User: The target is an RNase H type-1 domain-containing protein: MQKVDVFIQTTAKGPVIKKHTAYMYVLKIVINGKEFIRNGKGTLENVTENQATLQAIIHALMRFHENCEIRINTSCEHVLNSCRNAWPQQWEKAGWTKANGKEVKNADLWQQYLNVSCGHVISWSDSAHEFTKYMEYELKKMEESWTK

The starting minibinder is: DEDEYEELLSNIIIDDFDYEFSEKDDENFLKNYGEDYEKVSKEIEEKGLTSPRDIVRFFYRNYTSYDIPFSGISFETFVFHFLRIYLRYLEELR

This is the structural model for those sequences.
């Protein structure tokens, strides 16, 4: 199974405020010791940090047409913790209802995530990485283009 | 041997572009390629393909740059937009 690193960043801040947001992902693929770097970017209307992060992950994983061993890097605590605890899988089994009877927020995005992630071996990280400053710079440029 | 690496990479991911999206791109895609979208989506539905990777493999096995029914968009870009819209359609059926 091919090993891939996926790095996720967005301009969204916090889980509550919805705003016009940019996201970016970077794919790092190593084939026979040679690194291949690919990226994707986008803008989203009226989204929270959780929503923007999920969209970025979904778009990154949509690019794959082989099952891979994927390490996903994100600083979004809710997404990171939810995935590390396998909560999305549990929510799906429970019909997207929490134990207290309330609906799981963003169930549609979580279902999309489960669809695109199925078949991969996924691990998670939140550490600083070699693309952090590059991605911050690119995202800032995108944000400045619409907030003059 | 860069041709060999390009082939290996294209077997793993949809490659050879840097994507920049806005949500308006879905509307523009359907406006410009809606008939092509409908044709392909019927084929995929008839074959019962619901996995993102099976859908992408279907494109690579059944459609090539020579068979792309539309100008002004790359094969890889069409596949990405198609997948994004079709996966949302599948979720709405649930």
């Amino acid at each position: 199974m091919q090993k891939v690193d996926v790095f996720i960043q967005t301009t969204a801040k916090g889980p509550v405020i919805k705003k016009h947001t940019a996201y970016m992902y970077v794919l790092k693929i190593v084939i026979n010791g040679k690194e291949f770097i690919r990226n994707g970017k986008g803008t989203l209307e009226n989204v929270t940090e959780n929503q923007a992060t999920l969209q970025a992950i979904i778009h990154a994983l949509m690019r794959f047409h082989e099952n891979c061993e994927i390490r996903i890097n994100t600083s979004c605590e809710h997404v990171l913790n939810s995935c590390r605890n396998a909560w999305p899988q549990q929510w799906e089994k429970a019909g997207w209802t929490k134990a207290n009877g309330k609906e799981v927020k963003n169930a549609d995005l979580w279902q999309q995530y489960l669809n695109v992630s199925c078949g991969h071996v996924i691990s998670w990280s939140d550490s600083a990485h070699e693309f952090t400053k590059y991605m911050e710079y690119e995202l800032k440029k995108m944000e400045e283009s619409w907030t003059k | 041997d860069e041709d060999e690496y390009e082939e290996l990479l294209s077997n793993i991911i949809i490659d050879d572009f840097d994507y920049e999206f806005s949500e308006k791109d879905d509307e523009n895609f359907l406006k410009n390629y809606g008939e092509d979208y409908e044709k392909v989506s019927k084929e995929i539905e008839e074959k019962g393909l619901t996995s993102p990777r099976d859908i992408v493999r279907f494109f690579y096995r059944n459609y090539t740059s020579y068979d792309i029914p539309f100008s002004g968009i790359s094969f890889e870009t069409f596949v990405f937009h198609f997948l994004r819209i079709y996966l949302r359609y599948l979720e709405e059926l649930r």

Where do they meet?

Model: The binder's helices and a long loop cover target strand residues including I29, I31, F36 and K41, the stretch from H59 to N67, and a helix bearing Q111 to V116. All structures and binding effects here are computational predictions, not measurements.

User: Binder V56, in helix 3, rests against target H65. Is the V56N mutant worse at binding?

Model: No, it is predicted to be better, and becomes the parent, the design to beat. Asparagine keeps that contact and hydrogen-bonds to the backbone of target M62 and F64, which valine's side chain cannot do.

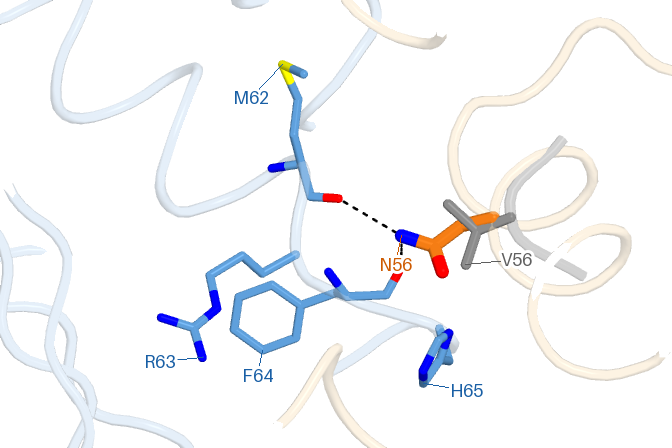
V56N beside target M62 to H65, with the old side chain gray, the new one orange and target residues blue. In every panel, a dashed line is a polar contact in that particular model; the text follows the consensus of the predictions, so the two can differ.

User: Binder S22 grazes target T43, and N56 makes those backbone bonds. Evaluate S22D with N56L.

Model: Predicted affinity is about unchanged, so the parent stays. D22 approaches like-charged target E45, and L56 retains only the H65 packing. New contacts elsewhere may compensate, or N56's bonds may be dispensable.

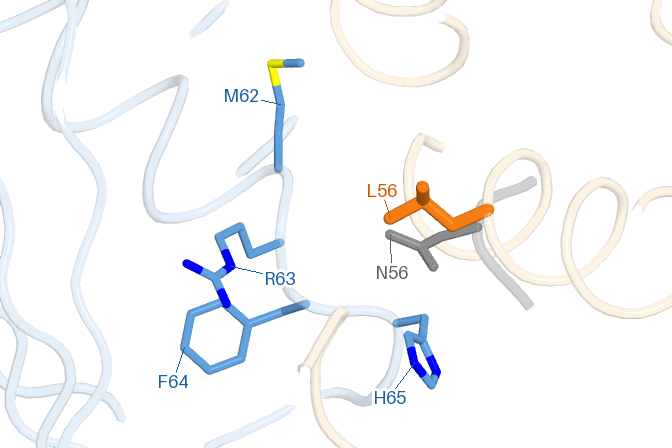
N56L beside target M62 to H65.

User: Binder L87, in helix 4, brushes target V116. Does L87K tighten or loosen the complex?

Model: It loosens the modelled complex greatly, leaving no reliable placement. A charge may be unwelcome beside this hydrophobic patch.

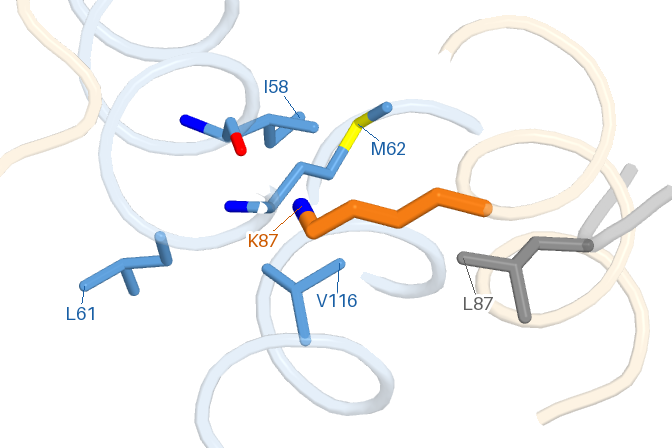
L87K overlaid on the parent's pose, near target M62 and V116.

User: Binder L8, in helix 1, leans on target I31. Is L8A worse?

Model: No, it is predicted to be equivalent, and the parent stays. Alanine still reaches I31, so leucine's bulk seems unnecessary.

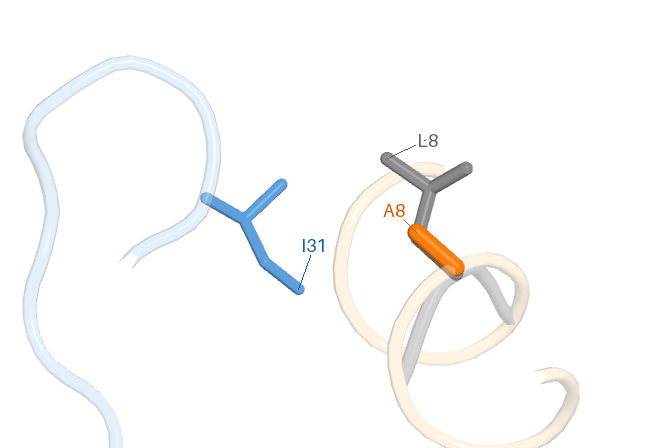
L8A beside target I31.

User: Binder R53, in helix 3, lies against target F64, H65, E66 and H120, hydrogen-bonding to N67, H120 and the V116 and C118 backbone. What does R53D do to affinity?

Model: Predicted affinity falls steeply, with no dependable pose. Aspartate is probably too short for that network, and may repel E66.

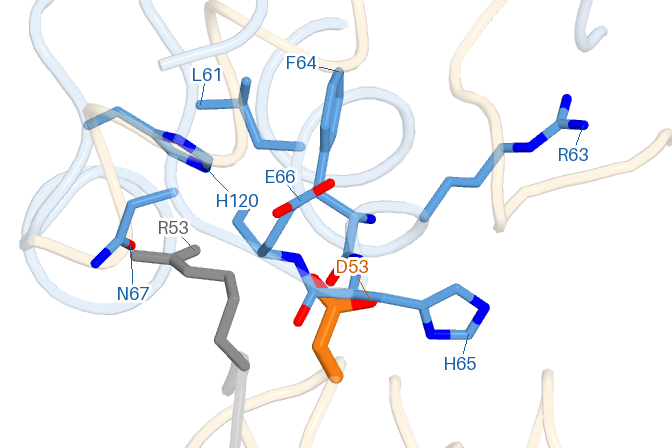
R53D overlaid on the parent's pose, near target F64 to N67 and H120.

User: Binder E23 contacts target L44 and E45, bonding to the latter's backbone. Does E23Y, with R53T in that same network, tighten or loosen things?

Model: The modelled complex is far looser and has no settled arrangement. Losing arginine's reach is a plausible cause, though E23Y may contribute.

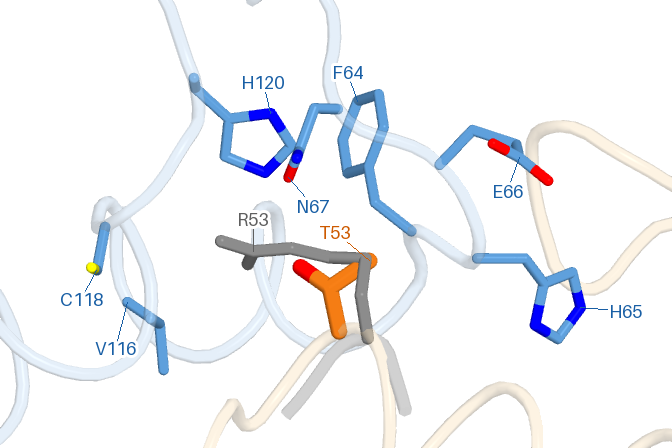
R53T near target F64 to N67, C118 and H120.

User: Binder L83, in helix 4, only skims target M62. Is L83N worse?

Model: Yes, far worse in the prediction, with no trustworthy pose. Such light contact hardly explains this; leucine may support the binder's own fold.

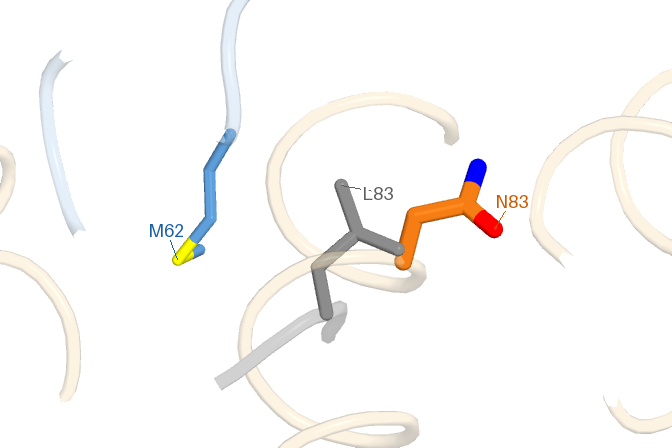
L83N overlaid on the parent's pose, near target M62.

User: Binder Y5 covers target I31, K34 and F36. Binder F21, in the loop, touches target Y23, L44 and H59, pairing backbones with K41 and T43. Evaluate Y5E with F21Y.

Model: Predicted affinity increases, making this the parent. E5 keeps the packing and hydrogen-bonds to target N32, while Y21 retains the backbone pairing and H59 contact. The added bond may help, but neither swap is tested alone.

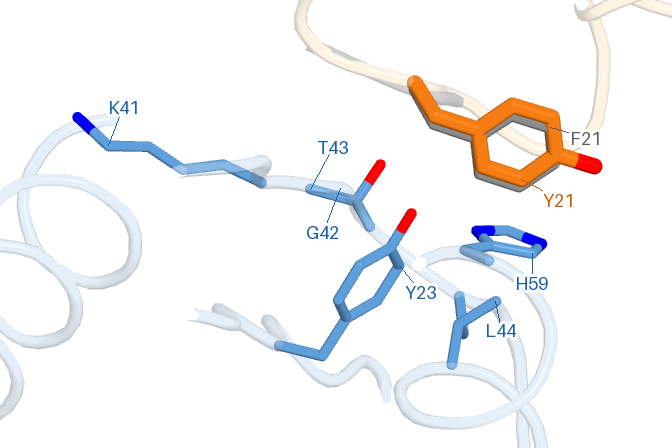
F21Y beside target Y23, K41 to L44 and H59.

User: Binder F17 rests on target R63, while binder E91 meets target Q111 and Q112 and hydrogen-bonds to N115. Do F17P and E91V tighten or loosen the complex?

Model: They loosen it in the model. P17 makes no consistent contact, and V91 packs against target D108, Q111 and Q112 without the hydrogen bond. Either loss could matter.

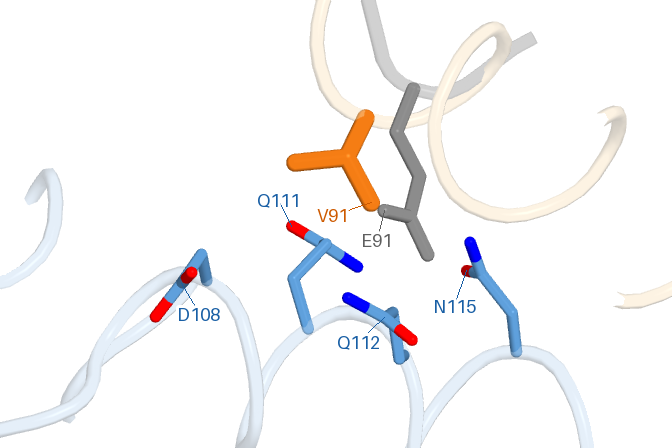
E91V beside target D108, Q111, Q112 and N115.

User: Binder R84, in helix 4, lies on target H59 and M62, hydrogen-bonding to H59. Is R84I worse?

Model: No, it is predicted to be better, and is carried forward. Isoleucine touches both residues without the bond, suggesting that compact hydrophobic packing suits this spot.

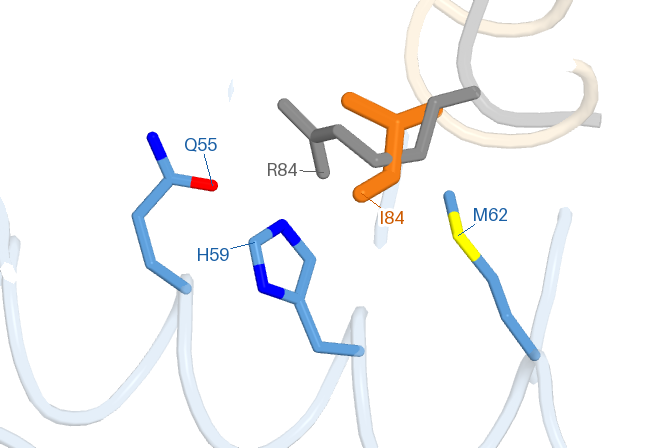
R84I beside target Q55, H59 and M62.

User: Binder N11 grazes target H65 and E66, and S22 grazes T43. Evaluate N11S with S22Y.

Model: Predicted affinity drops sharply. S11 remains marginal and Y22 finds no lasting partner. Binder I12, I13 and E20 lose contacts, hinting at a shifted loop, but the cause is unclear.

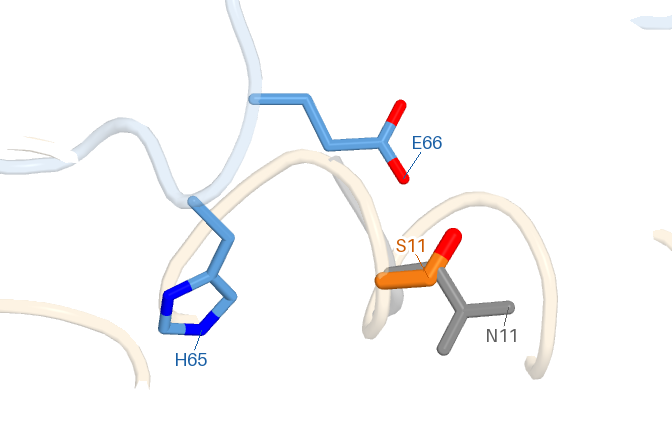
N11S beside target H65 and E66.

User: Binder R53 holds its network around target N67, and I84 sits on H59 and M62. Does R53L with I84R tighten or loosen the complex?

Model: The modelled complex loosens greatly. L53 still packs but makes no hydrogen bonds, while R84 bonds to target Q55 and H59. Undoing the earlier gain at 84 probably compounds the loss at 53.

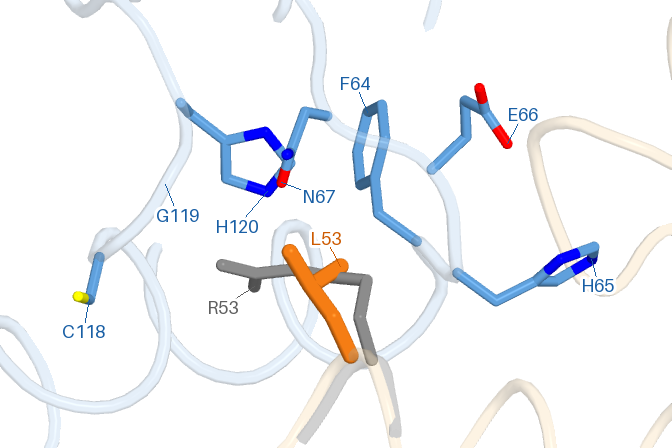
R53L beside target F64 to N67 and C118 to H120.

User: Binder Y19 brushes target K41, and L87 now nestles against M62, Q112 and N115. Is Y19Q with L87W worse?

Model: Yes, it is predicted to be much worse. Q19 pairs backbones with K41, but W87 keeps only M62. Tryptophan may be too bulky, though its effect is not isolated.

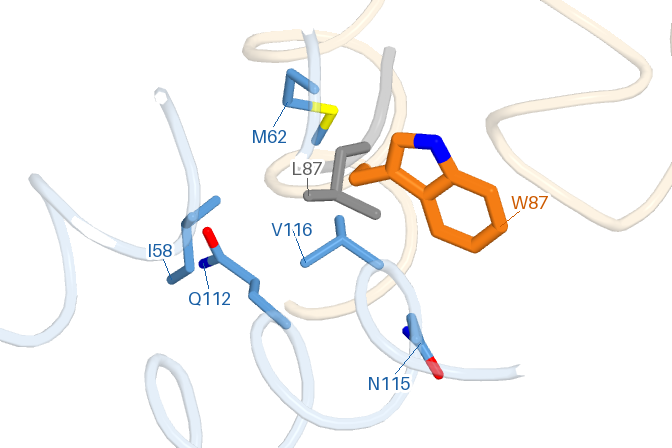
L87W near target M62, Q112, N115 and V116.

User: Binder L9 sits on target I29, I31 and F36, and R53 has its usual network. Evaluate L9K with R53Y.

Model: Predicted affinity decreases greatly. K9 retains only I31, and Y53 merely skims target N67, N115 and C118. Losing hydrophobic cover and losing hydrogen bonds probably both hurt.

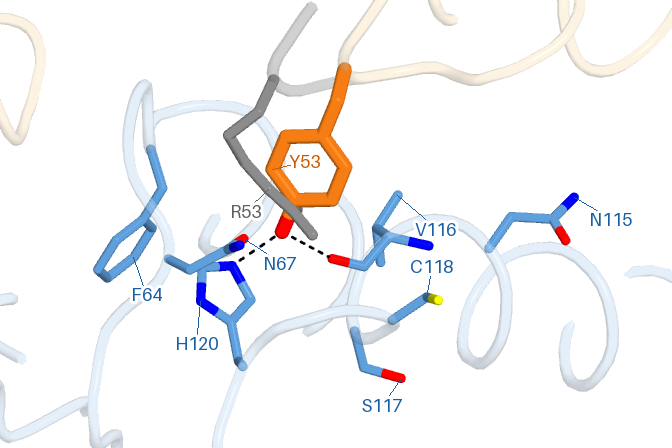
R53Y near target N67, N115 to C118 and H120.

User: Binder Y21 pairs backbones with target K41 and T43 and touches L44 and H59. Does Y21S tighten or loosen the complex?

Model: It loosens the modelled complex severely. Serine keeps the pairing and hydrogen-bonds to target Y23, but loses the packing, so the aromatic ring appears important.

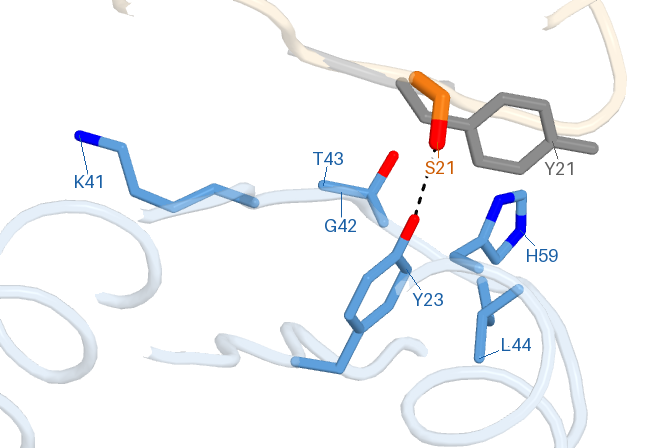
Y21S beside target Y23, K41 to L44 and H59.

User: Binder N11 lightly contacts target H65 and E66, and P52, in helix 3, rests on N115 and V116. Is N11K with P52I worse?

Model: No, it is predicted to be better, and becomes the parent. K11 stays peripheral. I52 keeps the packing, and its backbone hydrogen-bonds to N115, as does binder T50's. Replacing proline frees a backbone NH, which may help, although lysine could share the credit.

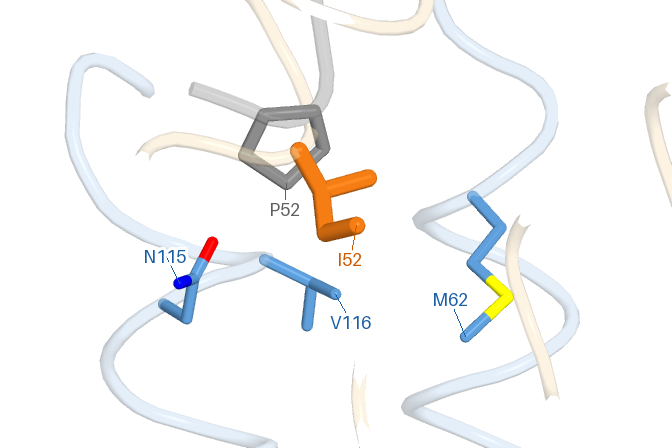
P52I beside target M62, N115 and V116.

User: Binder R53 now bonds to target N67, H120 and the F64 and V116 backbone. Evaluate R53K.

Model: There is no discernible effect on predicted affinity, so the parent stays. Lysine bonds to N67 and the C118 backbone, suggesting that another long, positive donor can serve.

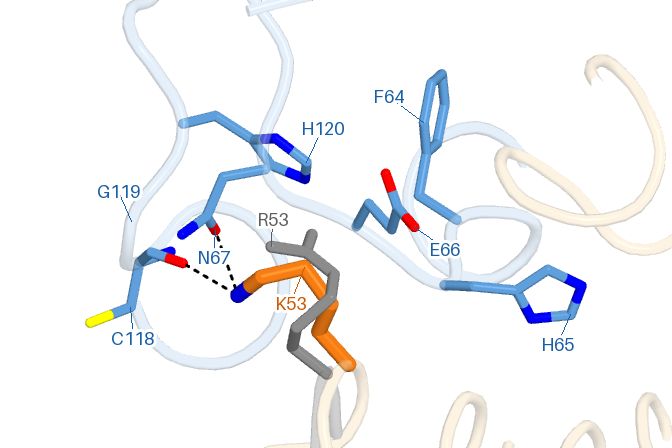
R53K beside target F64 to N67 and C118 to H120.

User: Which design is best overall?

Model: The one carrying Y5E, N11K, F21Y, P52I, V56N and R84I, predicted to bind far better than the start: DEDEEEELLSKIIIDDFDYEYSEKDDENFLKNYGEDYEKVSKEIEEKGLTSIRDINRFFYRNYTSYDIPFSGISFETFVFHFLIIYLRYLEELR

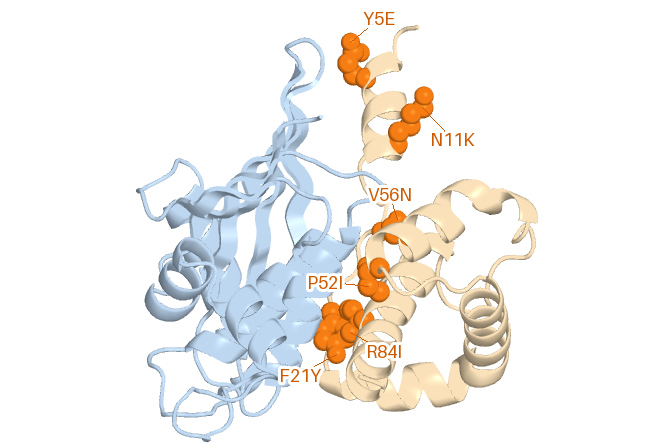
The final complex, with the target pale blue, the binder pale orange and changed side chains as orange spheres.

User: What does this target want from a binder?

Model: The predictions favor arginine or lysine at binder 53, bonding around target N67, and an aromatic at 21, against target H59. They favor hydrophobic residues at 84 and 87 over target M62, with leucine kept at 83. Asparagine beats valine at 56, though its bonds may not be essential. Isoleucine at 52 and glutamate at 5 look useful, but only have support from paired swaps.

In the modelled interface, binder L9 and I13 cover the target's hydrophobic strand residues, while the backbone of 12, 14 and 21 pairs with target H65, R63, K41 and T43. Position 8 tolerates a smaller side chain.

The predictions disfavor aspartate at 53, serine at 21, asparagine at 83 and lysine at 87. On weaker, paired evidence, they also argue against uncharged residues at 53, lysine at 9 and tryptophan at 87.